Editing a minibinder against a Mycena CNH-domain-containing protein

Target, a CNH-domain-containing protein from Mycena (possibly one domain of it): MCHASLCTGAPLLVYDVSNNNQVSTLVPALELYIPLETYSVRFLSQTRLVAAIKKGFAVQGGFEMVDLVTAETQGLLDPDDPSPLDLAHKKVKPITVFRVDTVFLVCYNKHAFYIDRRGIRPLNKVVLRWTQPAHAFALHQPYILAFCDRGVEVWNIETGEMVQKIQGPYHLLNTPESGEKVLGLSLLSGEITEIVFHEHASLNS

Starting binder: GKFLKIELLRVTDKDGNVWIFALGVKERSEEAFKLAILVTKAILKVIKSLEFKNEKNKEKAIKITENFLKYLKEEYEKVKKQ

Structure prediction before any mutation:
Amino acid sequence: MCHASLCTGAPLLVYDVSNNNQVSTLVPALELYIPLETYSVRFLSQTRLVAAIKKGFAVQGGFEMVDLVTAETQGLLDPDDPSPLDLAHKKVKPITVFRVDTVFLVCYNKHAFYIDRRGIRPLNKVVLRWTQPAHAFALHQPYILAFCDRGVEVWNIETGEMVQKIQGPYHLLNTPESGEKVLGLSLLSGEITEIVFHEHASLNS
Amino acid sequence: GKFLKIELLRVTDKDGNVWIFALGVKERSEEAFKLAILVTKAILKVIKSLEFKNEKNKEKAIKITENFLKYLKEEYEKVKKQ
Repeated sequence: MCHASLCTGAPLLVYDVSNNNQVSTLVPALELYIPLETYSVRFLSQTRLVAAIKKGFAVQGGFEMVDLVTAETQGLLDPDDPSPLDLAHKKVKPITVFRVDTVFLVCYNKHAFYIDRRGIRPLNKVVLRWTQPAHAFALHQPYILAFCDRGVEVWNIETGEMVQKIQGPYHLLNTPESGEKVLGLSLLSGEITEIVFHEHASLNS
Repeated sequence: GKFLKIELLRVTDKDGNVWIFALGVKERSEEAFKLAILVTKAILKVIKSLEFKNEKNKEKAIKITENFLKYLKEEYEKVKKQ
């Protein structure tokens, strides 16, 4: 069900300069209005966005998938699945979601867990619990980087274990979709830093 | 937090790598504009460092980012005067 709040929020302008077969110059490819309570927005595909909403339509998640062609929305988590209740407490905020194979990894400021395409948590998958609240994430499988106020925590999404801590506050500059470079801005030095993956993450500026 | 203004910029470099940048500011405050300006300047540096197949697309990406930076600087000055 389309909710009126998605039609009256702040403007979201989307510029796609990747394909230049048309005459267009500086006109956005797409204009949308997002809810005022939205924490983040990212692409899931060319035609779908996901929005992390503070007071969303879903009881357990606050993630809404927006179809860019129809402007229709639907909740990402199944509201009838009680399994996330132990993970959802008063100060848990939805931040982003990643597609991992056939499932989604939903990321909150305090933890992340998997859901299937029906929005139900599969019990045979790990739960990742950050040691500090995170405000941004980058995925480079099998690793996820949780950007926290004092550093970046590197976790293995298959094992559910933290494999590394990177000291210092970084601001994530780009939103990689698959295998792309991860760039962070060091808030202490002001330097643009690439996080490089071998068997484990390392810094390269 | 709610967005005051947000723009998504999707570019592809000469090797086919896709880069997605979020140009945004979430609230009308000195701190939020200072951070947004710092981040937007960093994004501009990244875009300028990328090699594009089509230099017209690079110029467009730079212009979009520069326009957003101009907006941020103007709004920052207004907030400082309040």

Every structure and outcome here comes from a computed prediction of the interface, not from measurement.

1. Q: Ala22, in the binder's second strand, has no steady contact with the target. What does Ala22Pro do?
A: It outperforms the starting design in silico and becomes the reference, on which subsequent edits are made. Pro22 rests against target Thr175, and binder Ile43 now reaches target Leu173. The ring probably adds contact surface while restraining the backbone.

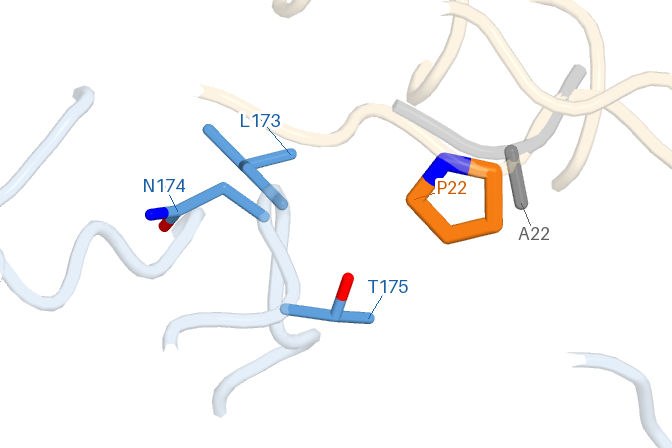
Ala22Pro, with the old side chain gray, the new one orange, and target Leu173, Asn174 and Thr175 blue. In every panel, a dashed line is a polar contact in that particular model; the discussion ignores those that don't recur across predictions.

2. Q: Binder Arg10, in the first strand, forms a salt bridge with target Asp16 and backbone hydrogen bonds with target Tyr15 and Val17. How does Arg10Lys fare?
A: Predicted binding is essentially unchanged, so the reference stays. Lysine keeps all these interactions, suggesting that either positive side chain serves.

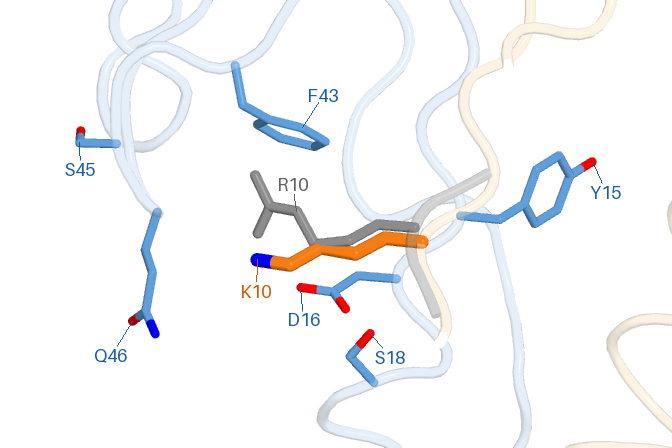
Arg10Lys beside target Tyr15, Asp16, Ser18 and Phe43.

3. Q: Val46, in the binder's first helix, touches target Leu183 and Ile192. What follows from Val46Leu?
A: The variant underperforms the reference in silico and is dropped. Leu46 keeps target Leu183 but loses Ile192, so valine's shorter, branched shape may fit better between the two.

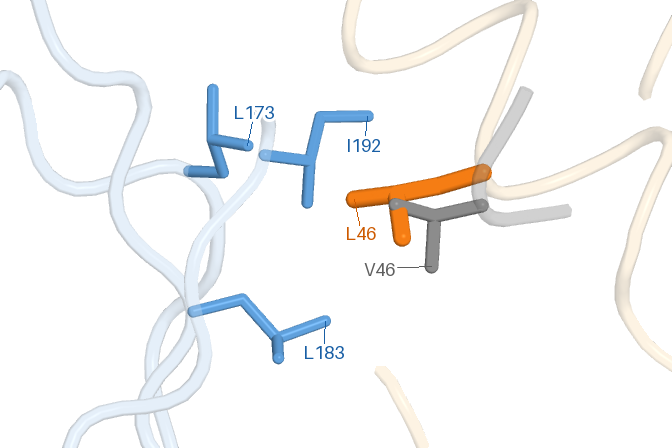
Val46Leu with target Leu173, Leu183 and Ile192.

4. Q: Binder Trp19, in the second strand, lies against target Lys181 and Leu183, while first-helix Ala42 sits among target Leu173, Leu185 and Ile192. What about Trp19Ser + Ala42Val?
A: Predicted binding is greatly reduced, and neither edit is kept. Ser19 trades the ring's contacts for a hydrogen bond to target Asn174. Val42 keeps its neighbours, but binder Val11, Ile43 and Lys45 lose contacts. Lost aromatic surface, crowding under the helix or both could be responsible.

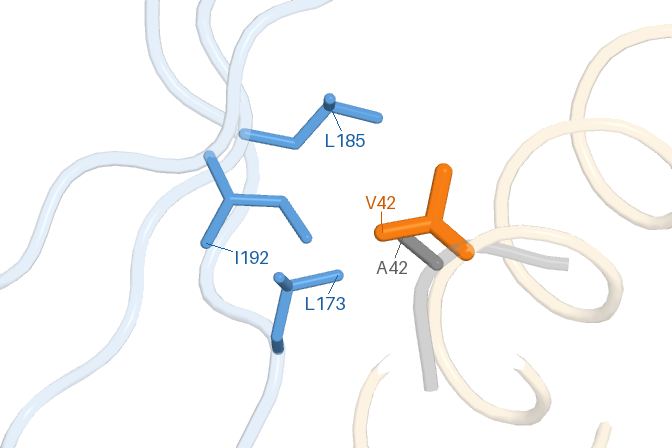
Ala42Val among target Leu173, Leu185 and Ile192.

5. Q: Binder Ala42 faces that same hydrophobic patch, and second-helix Lys60 touches target Val17 and Leu26. How does Ala42Ile + Lys60Tyr compare?
A: It underperforms by a wide margin in silico and is discarded. Both positions keep their partners, and Tyr60 adds a hydrogen bond to the backbone of target Ser24. However, binder Ile43, Lys45 and Val46 each lose a contact. Isoleucine may prop the first helix away, though the tyrosine could also contribute.

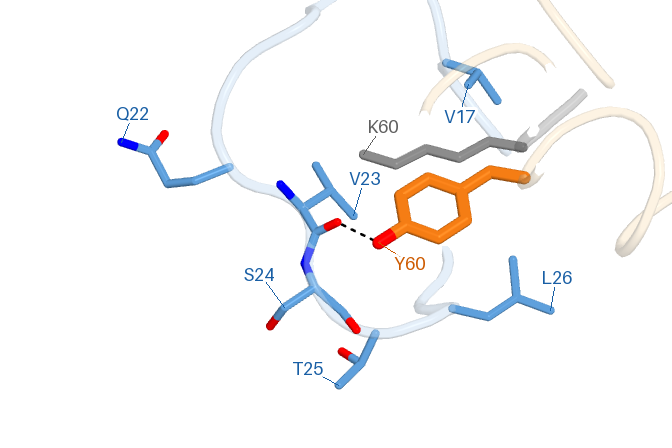
Lys60Tyr near target Val17, Ser24 and Leu26.

6. Q: In the reference's first strand, Phe3 touches target Thr8 and Gly9, and Arg10 engages target Tyr15, Asp16 and Val17. What does Phe3Asn + Arg10Asn do?
A: Predicted binding is sharply reduced, leaving the reference in place. Neither asparagine holds a steady contact, and the binder docks differently. Removing an aromatic contact and a salt bridge together plausibly unmoors the strand.

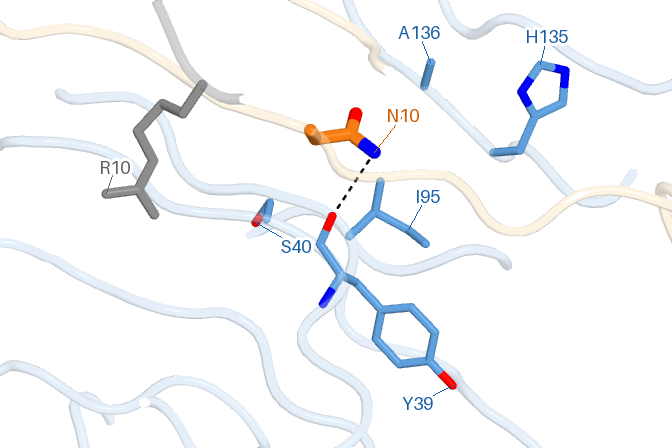
Arg10Asn, with the old binder laid onto the new pose, near target Tyr39, Ser40, Ile95, His135 and Ala136.

7. Q: Binder Ile43, in the first helix, leans on target Leu173, while the binder's loop residue Asn54 has no steady partner. What comes of Ile43Gln + Asn54Asp?
A: Predicted binding is improved, and this variant becomes the reference. Gln43 still lies against target Leu173 and also hydrogen-bonds to its backbone, whereas Asp54 only grazes target Asn20. The new bond seems the likelier cause, but neither edit is tested alone.

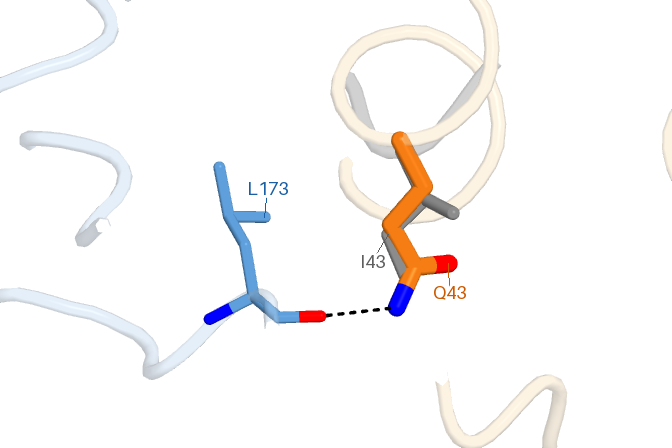
Ile43Gln next to target Leu173.

8. Q: Binder Glu7, in the first strand, contacts target Leu13 and Tyr15, and Val25, in a binder loop, makes no lasting contact. How does Glu7His + Val25Ile fare?
A: It performs about the same in silico and is not adopted. His7 meets the same target residues, Ile25 stays unengaged, and binder Trp19 loses its contact with target Asn174. The negative charge at position 7 appears dispensable.

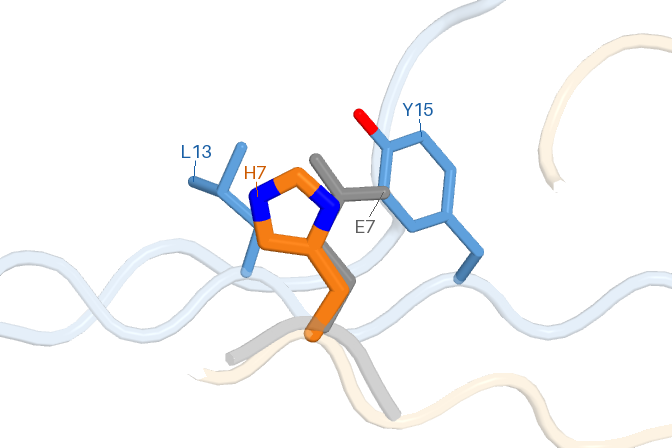
Glu7His with target Leu13 and Tyr15.

9. Q: Phe21, in the binder's second strand, rests against target Asn174. What happens with Phe21His?
A: This single edit greatly reduces predicted binding and is rejected. His21 has no steady contact and the binder shifts, its Arg10 and Ile64 losing interactions with target Tyr15 and its Ile20 leaving target Glu177. The larger, nonpolar phenyl ring probably helps seat the strand in a way that polar histidine cannot.

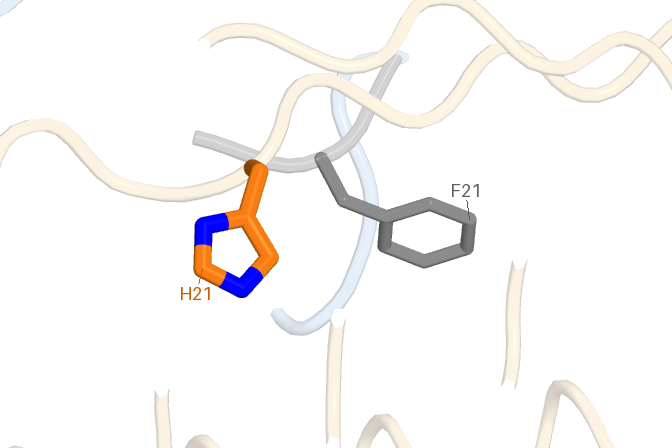
Phe21His, with the old binder laid onto the new pose and no target residue close enough to draw.

10. Q: Binder Glu7 touches target Leu13 and Tyr15. Ile20, in the second strand, contacts target Phe43 and Glu177 and pairs with the backbone of target Thr175. What does Glu7Gln + Ile20Val do?
A: It outperforms the reference in silico and replaces it. Gln7 has no steady contact, and Val20 keeps target Phe43 and Thr175 but gives up Glu177. Binder Arg10 now also meets Phe43. The smaller valine may let the strands settle around that ring, though the contacts do not clearly explain the gain or assign it to either edit.

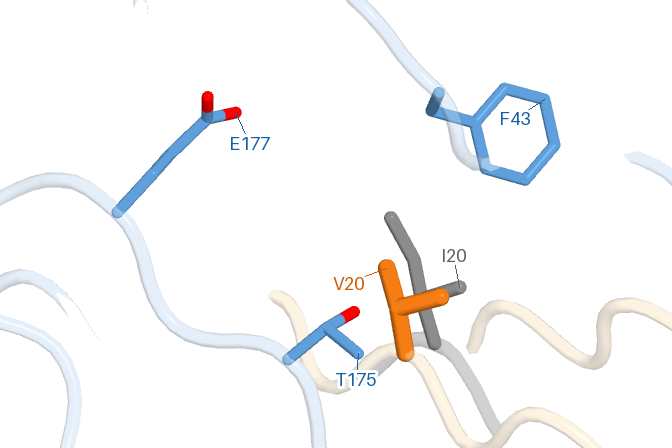
Ile20Val with target Phe43, Thr175 and Glu177.

11. Q: In the reference's first strand, Phe3 now only brushes target Pro11, and Leu8 lies against target Arg42 and Phe43. What about Phe3Leu + Leu8Trp?
A: Predicted binding is much reduced, so both edits are dropped. Leu3 skims target Gly9. The binder shifts, with Trp8 meeting target Leu12 and Val41 and forming backbone hydrogen bonds with target Leu13 and Tyr15. Tryptophan may be too bulky for leucine's place, although its effect is not isolated.

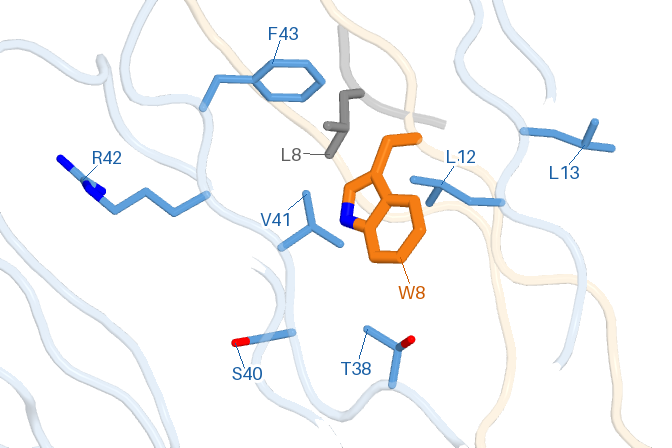
Leu8Trp near target Leu12, Leu13, Val41, Arg42 and Phe43.

12. Q: Neither binder Leu4, in the first strand, nor loop residue Val25 steadily touches the target. How does Leu4Phe + Val25Leu compare?
A: In silico it underperforms, and the reference stands. Phe4 reaches target Glu37, Leu25 remains unengaged, and binder Ile6 and Gln7 pick up target Thr38 and Tyr15, respectively. These added contacts do not explain the decline.

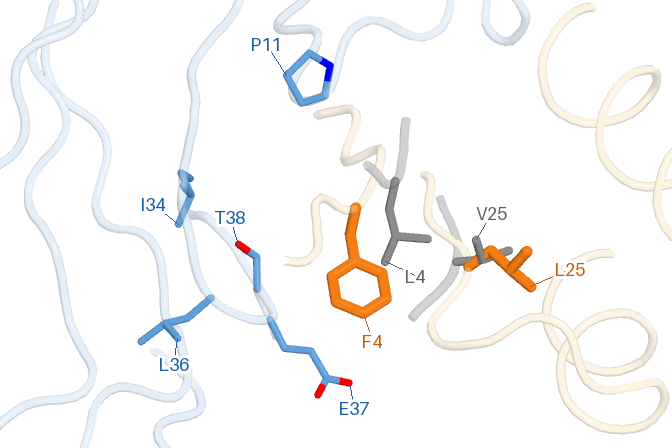
Leu4Phe + Val25Leu with target Pro11, Ile34, Leu36, Glu37 and Thr38.

13. Q: Lys45, in the binder's first helix, lies along target Ile192. What does Lys45Tyr do?
A: Predicted binding is reduced, and lysine stays. Tyr45 still touches Ile192, and binder Lys2, Phe3 and Gln7 gain contacts, but binder Trp19 loses target Asn174. A rigid ring may adapt to this spot less well than lysine's flexible chain.

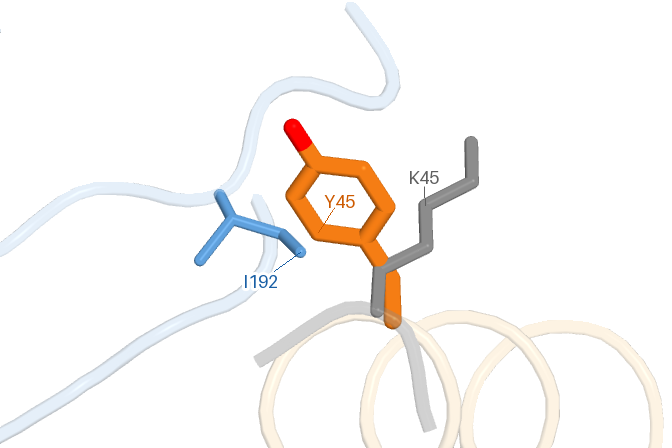
Lys45Tyr beside target Ile192.

14. Q: Binder Lys5, in the first strand, has no steady partner, while Ala42 nestles among target Leu173, Leu185 and Ile192. What follows from Lys5Arg + Ala42Val?
A: The variant underperforms heavily in silico and is set aside. Arg5 reaches target Leu13, Val42 keeps its three neighbours, and binder Ile6 and Gln7 gain contacts. Yet binder Trp19, Leu35 and Gln43 lose their packing against target Asn174, His171 and Leu173, respectively. Crowding at position 42 is again a plausible cause.

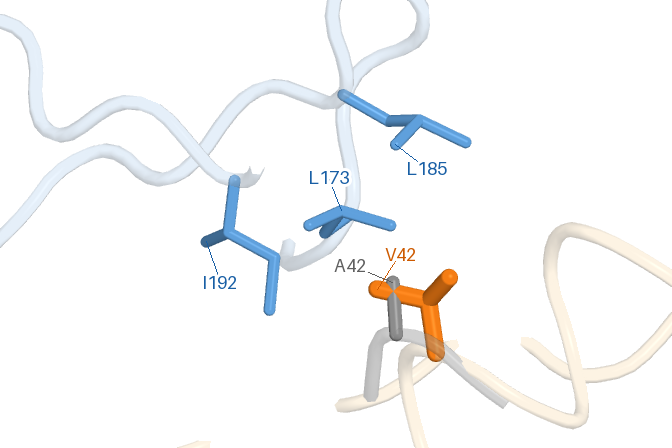
Ala42Val against target Leu173, Leu185 and Ile192.

15. Q: Binder Gln43 touches target Leu173 and hydrogen-bonds to its backbone, while second-helix Asn57 has no steady contact. How does Gln43Tyr + Asn57Pro fare?
A: Predicted binding is strongly reduced, and the reference is retained. Tyr43 touches target Leu173 and Asn174, bonding to the latter's backbone instead, and Pro57 grazes target Val17, Asn19 and Asn20. The binder shifts and gains first-strand contacts, but its Trp19 loses target Asn174 and Lys181, and its Val20 loses the backbone bond to target Thr175. Tyrosine's bulk or a proline in the helix could drive this movement.

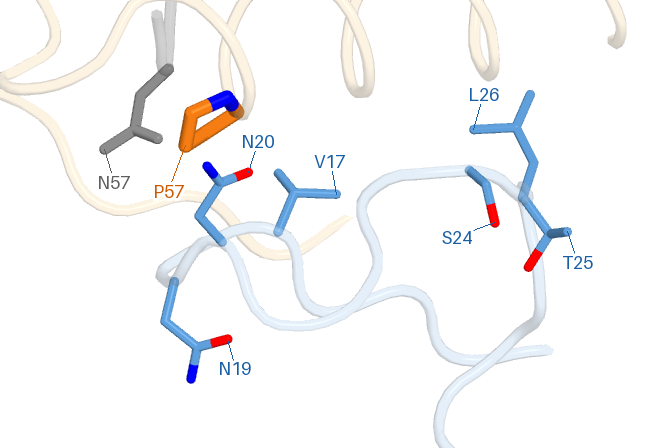
Asn57Pro near target Val17, Asn19 and Asn20.

16. Q: In the binder's first helix, Leu38 touches target Leu185 and Val39 touches target His171. What does Leu38Met + Val39Met do?
A: It falls far below the reference in silico and is not kept. Both methionines retain those partners, Met39 adds target Leu173, and binder Gln7 gains target Tyr15. The contacts leave the loss unexplained, though longer, more flexible chains may fit less snugly.

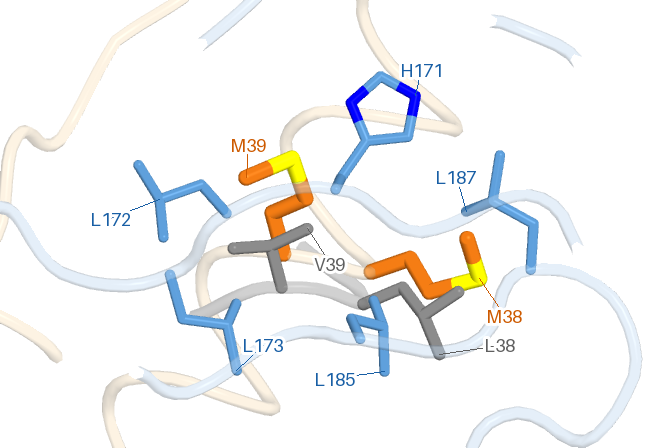
Leu38Met + Val39Met with target His171, Leu173, Leu185 and Leu187.

The best design is variant 10, which carries Glu7Gln + Ile20Val + Ala22Pro + Ile43Gln + Asn54Asp. It far outperforms the starting binder in silico, and its interface is predicted with confidence.

Final binder: GKFLKIQLLRVTDKDGNVWVFPLGVKERSEEAFKLAILVTKAQLKVIKSLEFKDEKNKEKAIKITENFLKYLKEEYEKVKKQ

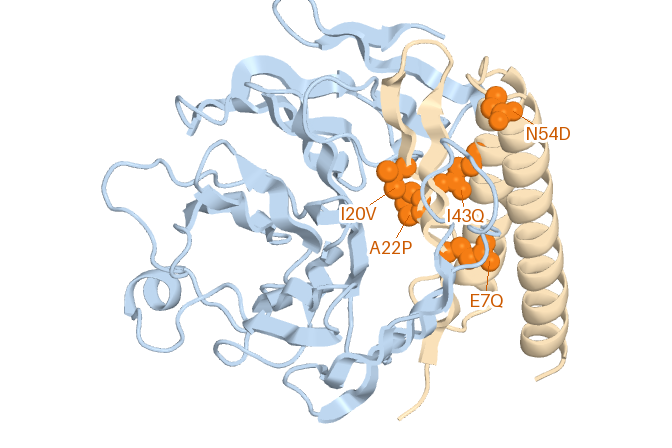
The whole final complex, with the target pale blue, the binder pale orange and the side chains that differ from the start as orange spheres.

The predictions favor a binder whose second strand and first helix carry most of the interface. On the strand, they favor aromatic Trp19 against target Asn174, Lys181 and Leu183, Phe21 against target Asn174, and Pro22 against target Thr175. Compact Val20 pairs with that threonine's backbone and joins binder Leu8 and Arg10 around target Phe43.

On the helix, they favor aliphatic Leu35 and Val39 at target His171, Leu38 at target Leu185, and Val46 between target Leu183 and Ile192. Small Ala42 fits the hydrophobic patch, flexible Lys45 lies along target Ile192, and Gln43 supplies a hydrogen bond to the backbone of target Leu173.

Single edits argue against histidine at binder position 21, tyrosine at 45 and leucine at 46. Paired edits suggest, less directly, avoiding larger side chains at 8, 42 and 43, serine at 19, asparagines at 3 and 10, and methionines at 38 and 39. Extra contacts elsewhere often accompany weaker predicted binding, so preserving the fit of this strand and helix appears to matter more than adding contacts.